# Mutating a nanobody against a bacterial pleckstrin homology domain protein

The starting design is a 125-residue nanobody directed at a pleckstrin homology domain-containing protein from Streptococcus acidominimus.

Target: MGLLSDFIKNIGQAEKKKIEEHLNELLLPTEQMTATFDFTSDIMIFTDRRLIWVDKQRIGNNRIYYKSFPYRSISHFEIEIYGVGKFKFWTLASTEPVISMTILDVKTAFAFQRAFAEVVSN

Starting nanobody: QVQLQESGGGTVQPGGSLKLSCSAAPELASRAKIYGWFRQAPGQEREFVAGISVRSGSTYYADSVKGRFTISRDNAMNAVYLQMNSVKAEDTAVYYCAAIVRSRGDDSVDDPVYWGQGTQVTVSS

Structure prediction before any mutation:
């Protein structure tokens, strides 16, 4: 089992531990994490089945918010580069972006966009 | 309406230290999620330097400055700082303060980024 604490920064140790405990319960028995992107406001977890989003901004009072997006549910995505990277994606069922993120480091935004494109374009 | 003001720029010798400050207007500060420092050297694109989450205090750094620069904030003063240590010639740039804020209504999917005017840092031997 990969330890998220080795790759996750910018949250408290208690929050990291709780996220790891929740992920042990959220992941299917045969599901494997393939990549993790640690952003200042979000964590994006790629598995062999889905994208899991963690909202760092709303962690508190023993609450942690998660969203899961099966890759086939994702219809398209957008990246805007202007000082920062702004990344958005949609599902087939939505008319508005289901996730909108600001990624401060443009190099990281490009790396994330490549990983995202690889899983949703197949 | 945008009220981010940088200060503290100037000339510093290689290996020296300099501290930049950014003052955020109270209305902007009340909505800020993340503060950041960016820099732009002549002929180059603006690049990320450091960021700090308002809620958690977590910090993030570009590889080029990691271990040399420290971002911090003072919530009471609505201030964000960049402590620059062990400066190098390649740190010469205009440094910009930025804030990512919650849009009005606090339900926005897209959070605006506000930029300061910039302060010049020159590293010269």
């Amino acid at each position: 089992m990969g330890l998220l604490s080795d790759f996750i920064k910018n949250i408290g140790q208690a929050e990291k531990k709780k996220i790891e405990e929740h992920l042990n319960e959220l992941l299917l028995p045969t599901e494997q994490m393939t990549a993790t992107f640690d952003f200042t406001s979000d964590i994006m977890i790629f598995t062999d089945r889905r994208l899991i989003w963690v909202d760092k901004q709303r962690i508190g009072n023993n609450r942690i918010y998660y969203k899961s997006f099966p890759y086939r549910s994702i219809s398209h995505f957008e990246i805007e580069i202007y000082g920062v990277g702004k990344f958005k994606f949609w599902t087939l069922a939505s008319t508005e972006p289901v996730i909108s993120m600001t990624i401060l480091d443009v190099k990281t935004a490009f790396a994330f966009q490549r990983a995202f494109a690889e899983v949703v374009s197949n | 309406q945008v009220q981010l003001q940088e200060s503290g720029g100037g000339t510093v010798q290689p290996g020296g230290s300099l501290k930049l400050s950014c003052s955020a207007a109270p209305e902007l500060a009340s909505r800020a999620k993340i503060y950041g420092w960016f820099r732009q050297a002549p002929g180059q694109e603006r690049e990320f330097v450091a960021g700090i989450s308002v809620r958690s205090g977590s910090t993030y750094y570009a590889d080029s400055v990691k271990g040399r620069f420290t971002i911090s904030r003072d919530n009471a003063m609505n201030a964000v700082y960049l402590q620059m240590n062990s400066v190098k010639a390649e740190d010469t740039a205009v440094y910009y303060c930025a804030a990512i804020v919650r849009s009005r209504g606090d339900d926005s999917v897209d959070d605006p980024v506000y930029w300061g005017q910039g302060t010049q840092v020159t590293v010269s031997s």

All structures and binding outcomes here come from computation, not measurement. Numbering runs sequentially along each chain, not by an antibody scheme.

The nanobody's CDR1 and CDR2 lie against target N10, T40 and Q57. In CDR3, I100 rests on target T102 and L104, V109 hydrogen-bonds through its backbone to target S100, and D110 pairs with target K86. Framework residues F38, F48 and W115 cover target G83, V84, L104 and D105. Every design mutates the incumbent, the best nanobody so far, and is compared with it.

## S56N/I100T

What follows from S56N in CDR2 and I100T in CDR3?

Prediction: The design binds worse, so the start remains the incumbent. Binder S56 only grazed target N10, while I100 lay against target T102 and L104. Smaller, polar threonine may suit that partly hydrophobic patch less, but the mutant's placement is too uncertain to tell.

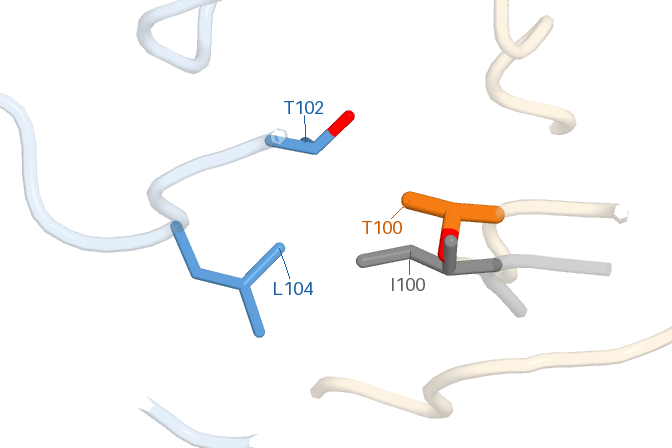
I100T beside target T102 and L104, with the old side chain gray, the new one orange and target residues blue. These views use one predicted model apiece and draw its polar contacts as dashes; the text goes by what most predictions agree on, which may be fewer bonds.

## K33H/R104Y

How does the nanobody fare with K33H in CDR1 and R104Y in CDR3?

Prediction: It binds better and becomes the incumbent. Binder H33 keeps lysine's packing against target Q57 and adds hydrogen bonds to target S41 and Q57. Neither residue at binder position 104 makes lasting contact. Histidine's compact polar ring plausibly helps, though the mutations are not tested separately.

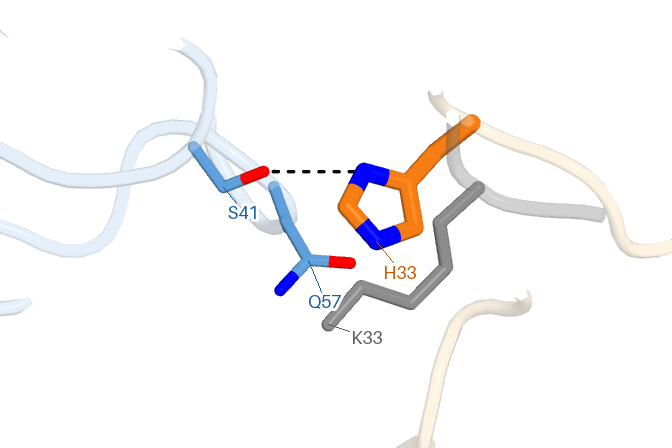
K33H with target S41 and Q57.

## G105V/D107L

What do G105V and D107L do in CDR3?

Prediction: Binding is worse, and both are dropped. Binder D107 formed salt bridges with target R58 and K67 and touched W53; leucine keeps only the backbone bond to target S100. V105 loses glycine's faint contact with target R58. Removing an acid beside basic residues may be the cost.

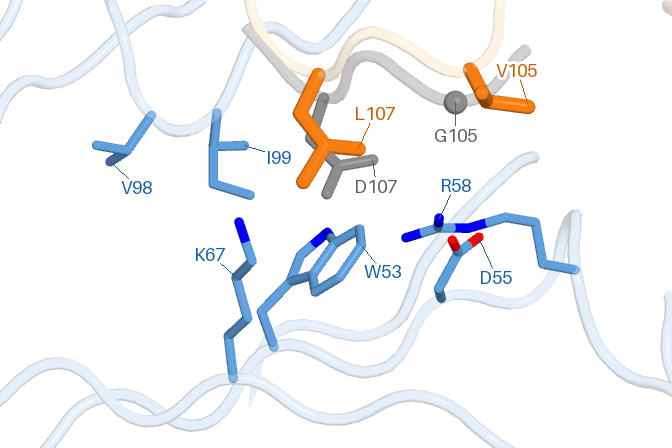
D107L and G105V with target W53, D55, R58, K67, V98 and I99.

## V54A/P112S

Where do V54A in CDR2 and P112S in CDR3 lead?

Prediction: This design binds far better and takes over as incumbent. Binder position 54 has no stable contact before or after, and S112 merely brushes target K86. Elsewhere, binder R102 gains a bond to the target S41 backbone and a salt bridge with D42, while binder Y104 bonds to target D55. Removing proline's constraint may let CDR3 settle differently, although V54A could contribute.

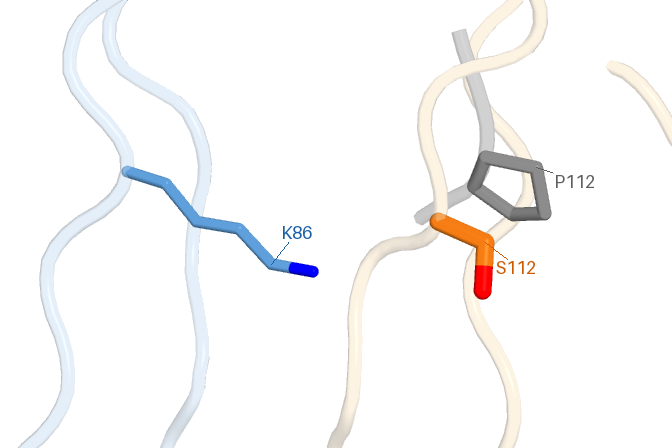
P112S beside target K86.

## S53E/Y60A

What is the effect of S53E and Y60A, both in CDR2?

Prediction: Binding is about the same, and the incumbent stays. Binder E53 packs against target N10 where serine hydrogen-bonded. A60 trades tyrosine's contacts with target K9, N10 and T40 for F7 and I8. This stretch of the target seems able to rearrange, perhaps compensating for the missing ring.

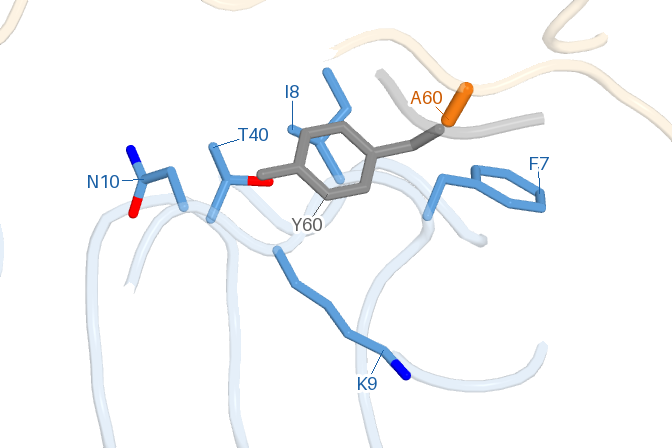
Y60A with target F7, I8, K9, N10 and T40.

## I100L/Y104K

How does CDR3 respond to I100L with Y104K?

Prediction: The mutant binds far worse and is discarded. Binder L100 still touches target T102 and adds L104. Binder Y104, however, lay against target D55 and R58, hydrogen-bonding to D55, and lysine holds neither. A neutral ring may fit this mixed-charge surface better than a flexible cation.

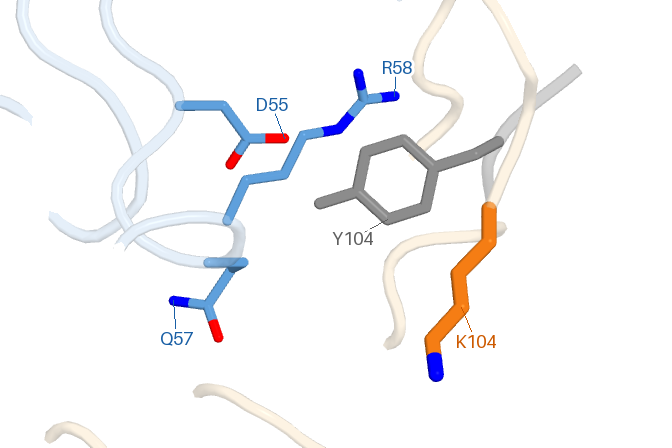
Y104K with target D55, Q57 and R58.

## Y60D/V113L

What happens with Y60D in CDR2 and V113L in CDR3?

Prediction: The pair binds worse and is not kept. Like alanine, binder D60 exchanges target K9, N10 and T40 for F7 and I8, here bonding to the I8 backbone. L113 remains marginal, near target V84. Since alanine was tolerated alongside S53E, the new charge or V113L may matter more than losing the ring.

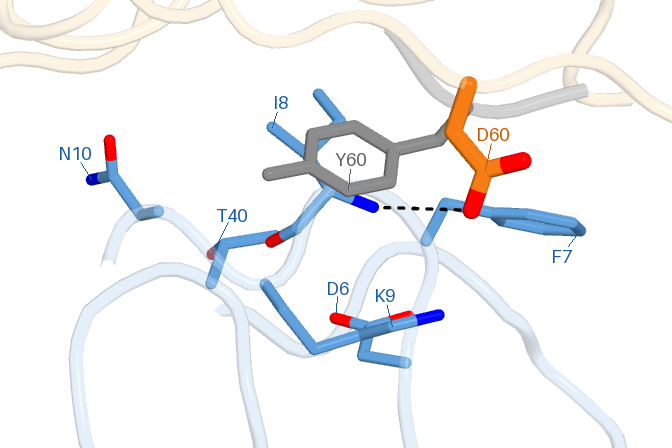
Y60D with target D6, F7, I8, K9, N10 and T40.

## S58R/D107P

What comes of S58R in CDR2 together with D107P in CDR3?

Prediction: Binding is far worse; the incumbent stands. Both replaced residues barely reached the target. Binder R58 now bonds to the backbone of target N10 and I11, and P107 meets target W53, I99 and S100. Yet binder S56, Y60 and I100 lose contacts with target N10, K9 and T102, respectively, suggesting that the local gains displace the wider fit.

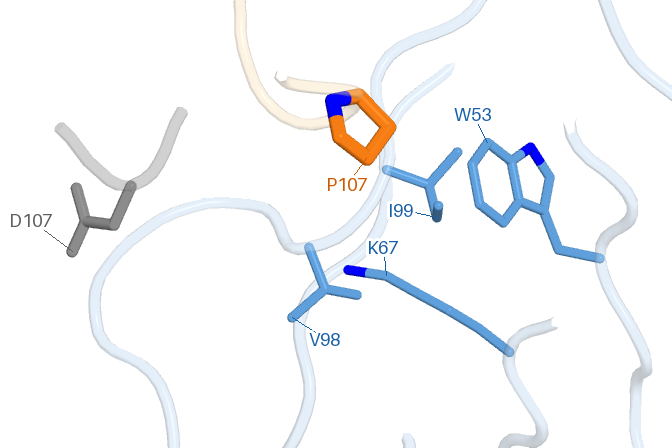
D107P with target W53, K67, V98 and I99, the old binder overlaid on the new pose.

## Y60W/S108T

How do Y60W in CDR2 and S108T in CDR3 compare with the incumbent?

Prediction: They bind better, and both carry forward. Binder W60 covers target K9, N10 and T40, giving up tyrosine's hydrogen bond to N10, while binder S58 gains one to that residue's backbone. T108 only skims target V98, where serine packed. The broader ring may steady the target loop, but its share is not isolated.

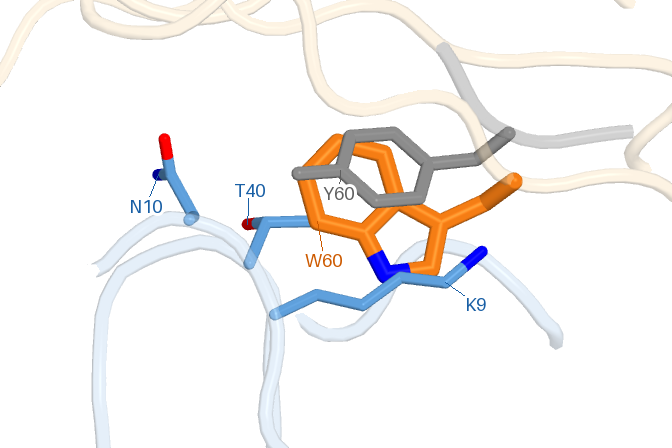
Y60W with target K9, N10 and T40.

## R55I/R102Y

What results from R55I in CDR2 and R102Y in CDR3?

Prediction: The nanobody binds far worse, so both arginines stay. Binder R55 bonded to the target N10 backbone and paired with E15; isoleucine just grazes target Q57. Binder Y102 reaches target T40, S41 and Q57 but cannot reproduce arginine's salt bridges with target D42 and D55. Lost charge pairing is a likely cause.

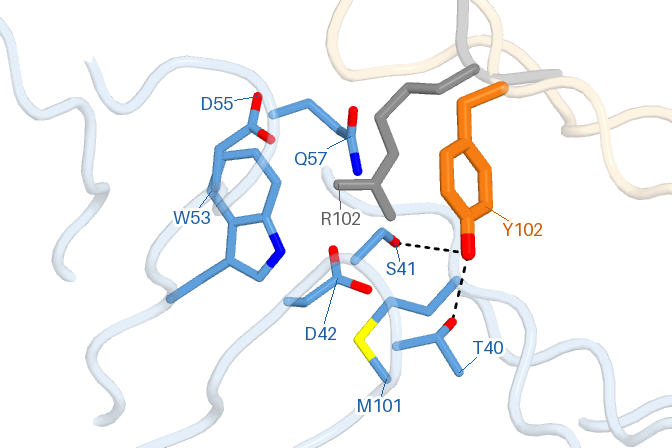
R102Y with target T40, S41, D42, W53, D55, Q57 and M101.

## T59D/D107G

What does T59D in CDR2 do alongside D107G in CDR3?

Prediction: This combination binds worse and is set aside. Binder G107 preserves the backbone bond to target K67, but D59 loses threonine's backbone bond to target K9. Binder R55 and S56 also lose contacts with target N10. CDR2 may have loosened, though glycine's flexibility could also cost something.

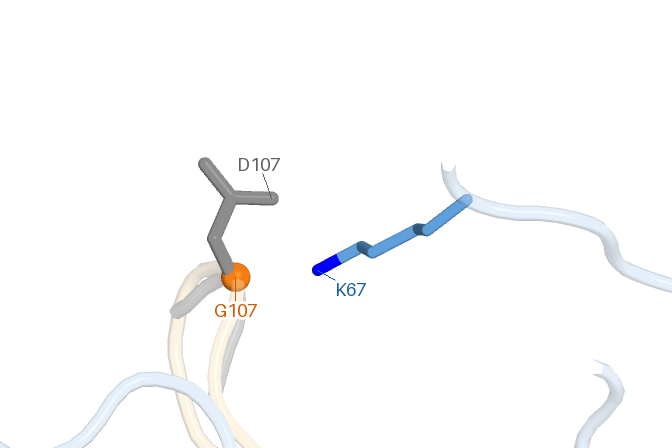
D107G beside target K67.

## G51H/D111S

How does the design fare with G51H in CDR2 and D111S in CDR3?

Prediction: It binds far worse, leaving the incumbent unchanged. Binder H51 reaches target N10, T40 and L104, where glycine only grazed L104. Binder S111 keeps backbone bonding to target S100 but loses the link to K86 and part of the hold on T102. Aspartate's hydrogen bonds may outweigh repulsion from nearby target D42, or histidine may crowd the interface.

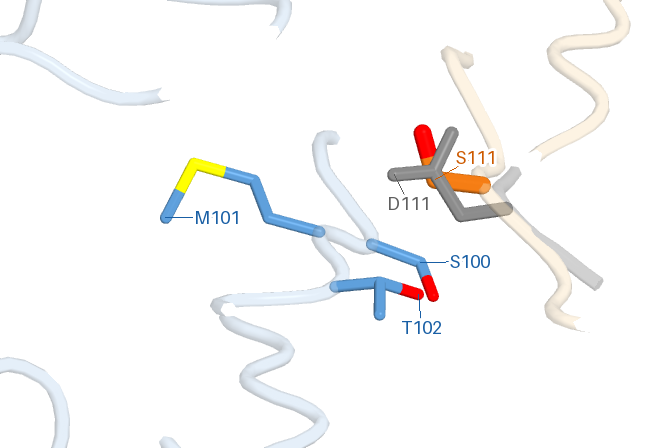
D111S with target S100, M101 and T102.

## R55Q/R102H

What follows from R55Q in CDR2 with R102H in CDR3?

Prediction: Binding is far worse, and neither is retained. The complex is too uncertain for new contacts to be read. Glutamine and mostly neutral histidine would be poor substitutes in the arginines' salt bridges with target E15, D42 and D55.

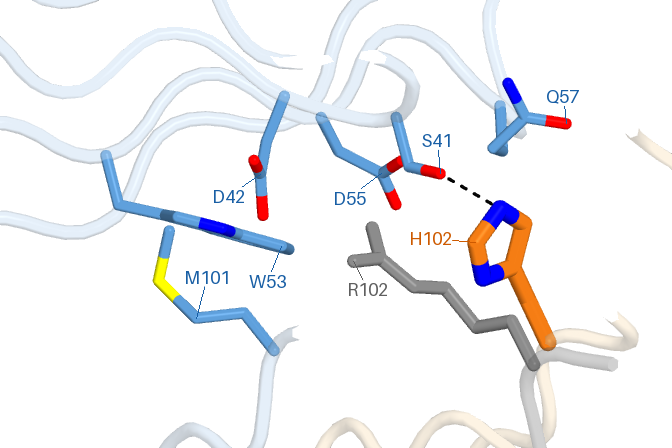
R102H with target S41, D42, W53, D55, Q57 and M101.

## I34H/S56G

What do I34H in CDR1 and S56G in CDR2 bring?

Prediction: The design binds worse and is dropped. Binder H34 keeps target T40 but loses isoleucine's hydrophobic contact with L104, and it bonds to target S41 as binder H33 lets go. G56 loses serine's bond to target N10, as do binder S53 and R55 their own, suggesting a cooperative network.

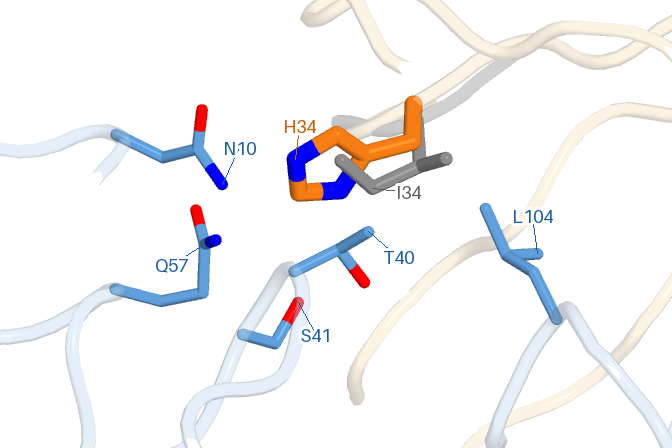
I34H with target N10, T40, S41, Q57 and L104.

## S53N/R102K

What is the effect of S53N in CDR2 with R102K in CDR3?

Prediction: The mutant binds far worse, and the incumbent remains. Binder N53 loses serine's hydrogen bond to target N10. Binder K102 retains target S41, D42 and Q57 but misses D55. Charge alone may be insufficient: arginine's broad guanidinium group can span acids that lysine does not.

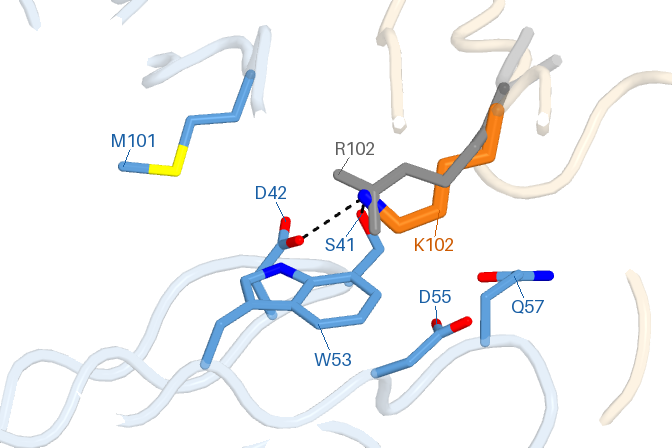
R102K with target S41, D42, W53, D55, Q57 and M101.

## The resulting nanobody

The best design carries K33H/V54A/Y60W/R104Y/S108T/P112S. It is predicted to bind far better than the start, with a confidently modelled interface.

Final nanobody: QVQLQESGGGTVQPGGSLKLSCSAAPELASRAHIYGWFRQAPGQEREFVAGISARSGSTWYADSVKGRFTISRDNAMNAVYLQMNSVKAEDTAVYYCAAIVRSYGDDTVDDSVYWGQGTQVTVSS

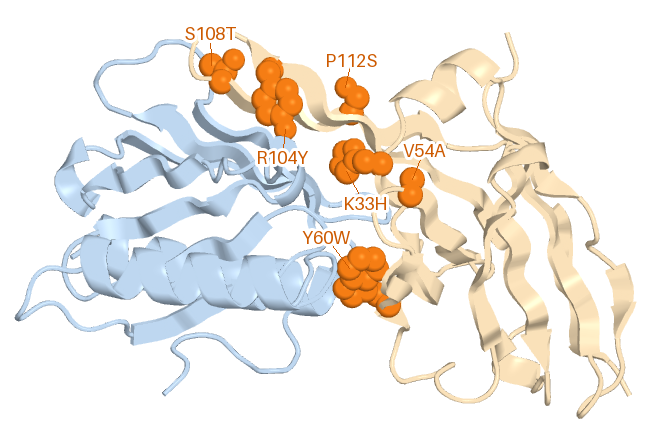
The whole final complex, with the target pale blue, the binder pale orange and side chains differing from the start as orange spheres.

## What this target wants

Because mutations come in pairs, individual preferences are inferences. The predictions favor binder arginine at 102, spanning target D42 and D55, and at 55, facing target E15. They also favor binder H33 beside target S41 and Y104 over target D55 and R58. Around target K9 and N10, they favor small hydroxyl side chains at binder 53, 56, 58 and 59, with tryptophan at 60, although that ring is not indispensable.

Binder V109 and D111 pair through their backbones with the target strand around S100, with D111 also gripping target T102; the A54/S112 combination may help position CDR3. Binder I34, F38, F48, I100 and W115 supply nonpolar cover around target V84, T102 and L104.

The predictions disfavor designs that replace binder R55, R102, D107 or D111, alter I100, or add bulk at 51 or 58. New contacts at a mutated residue offer little when the surrounding network gives way.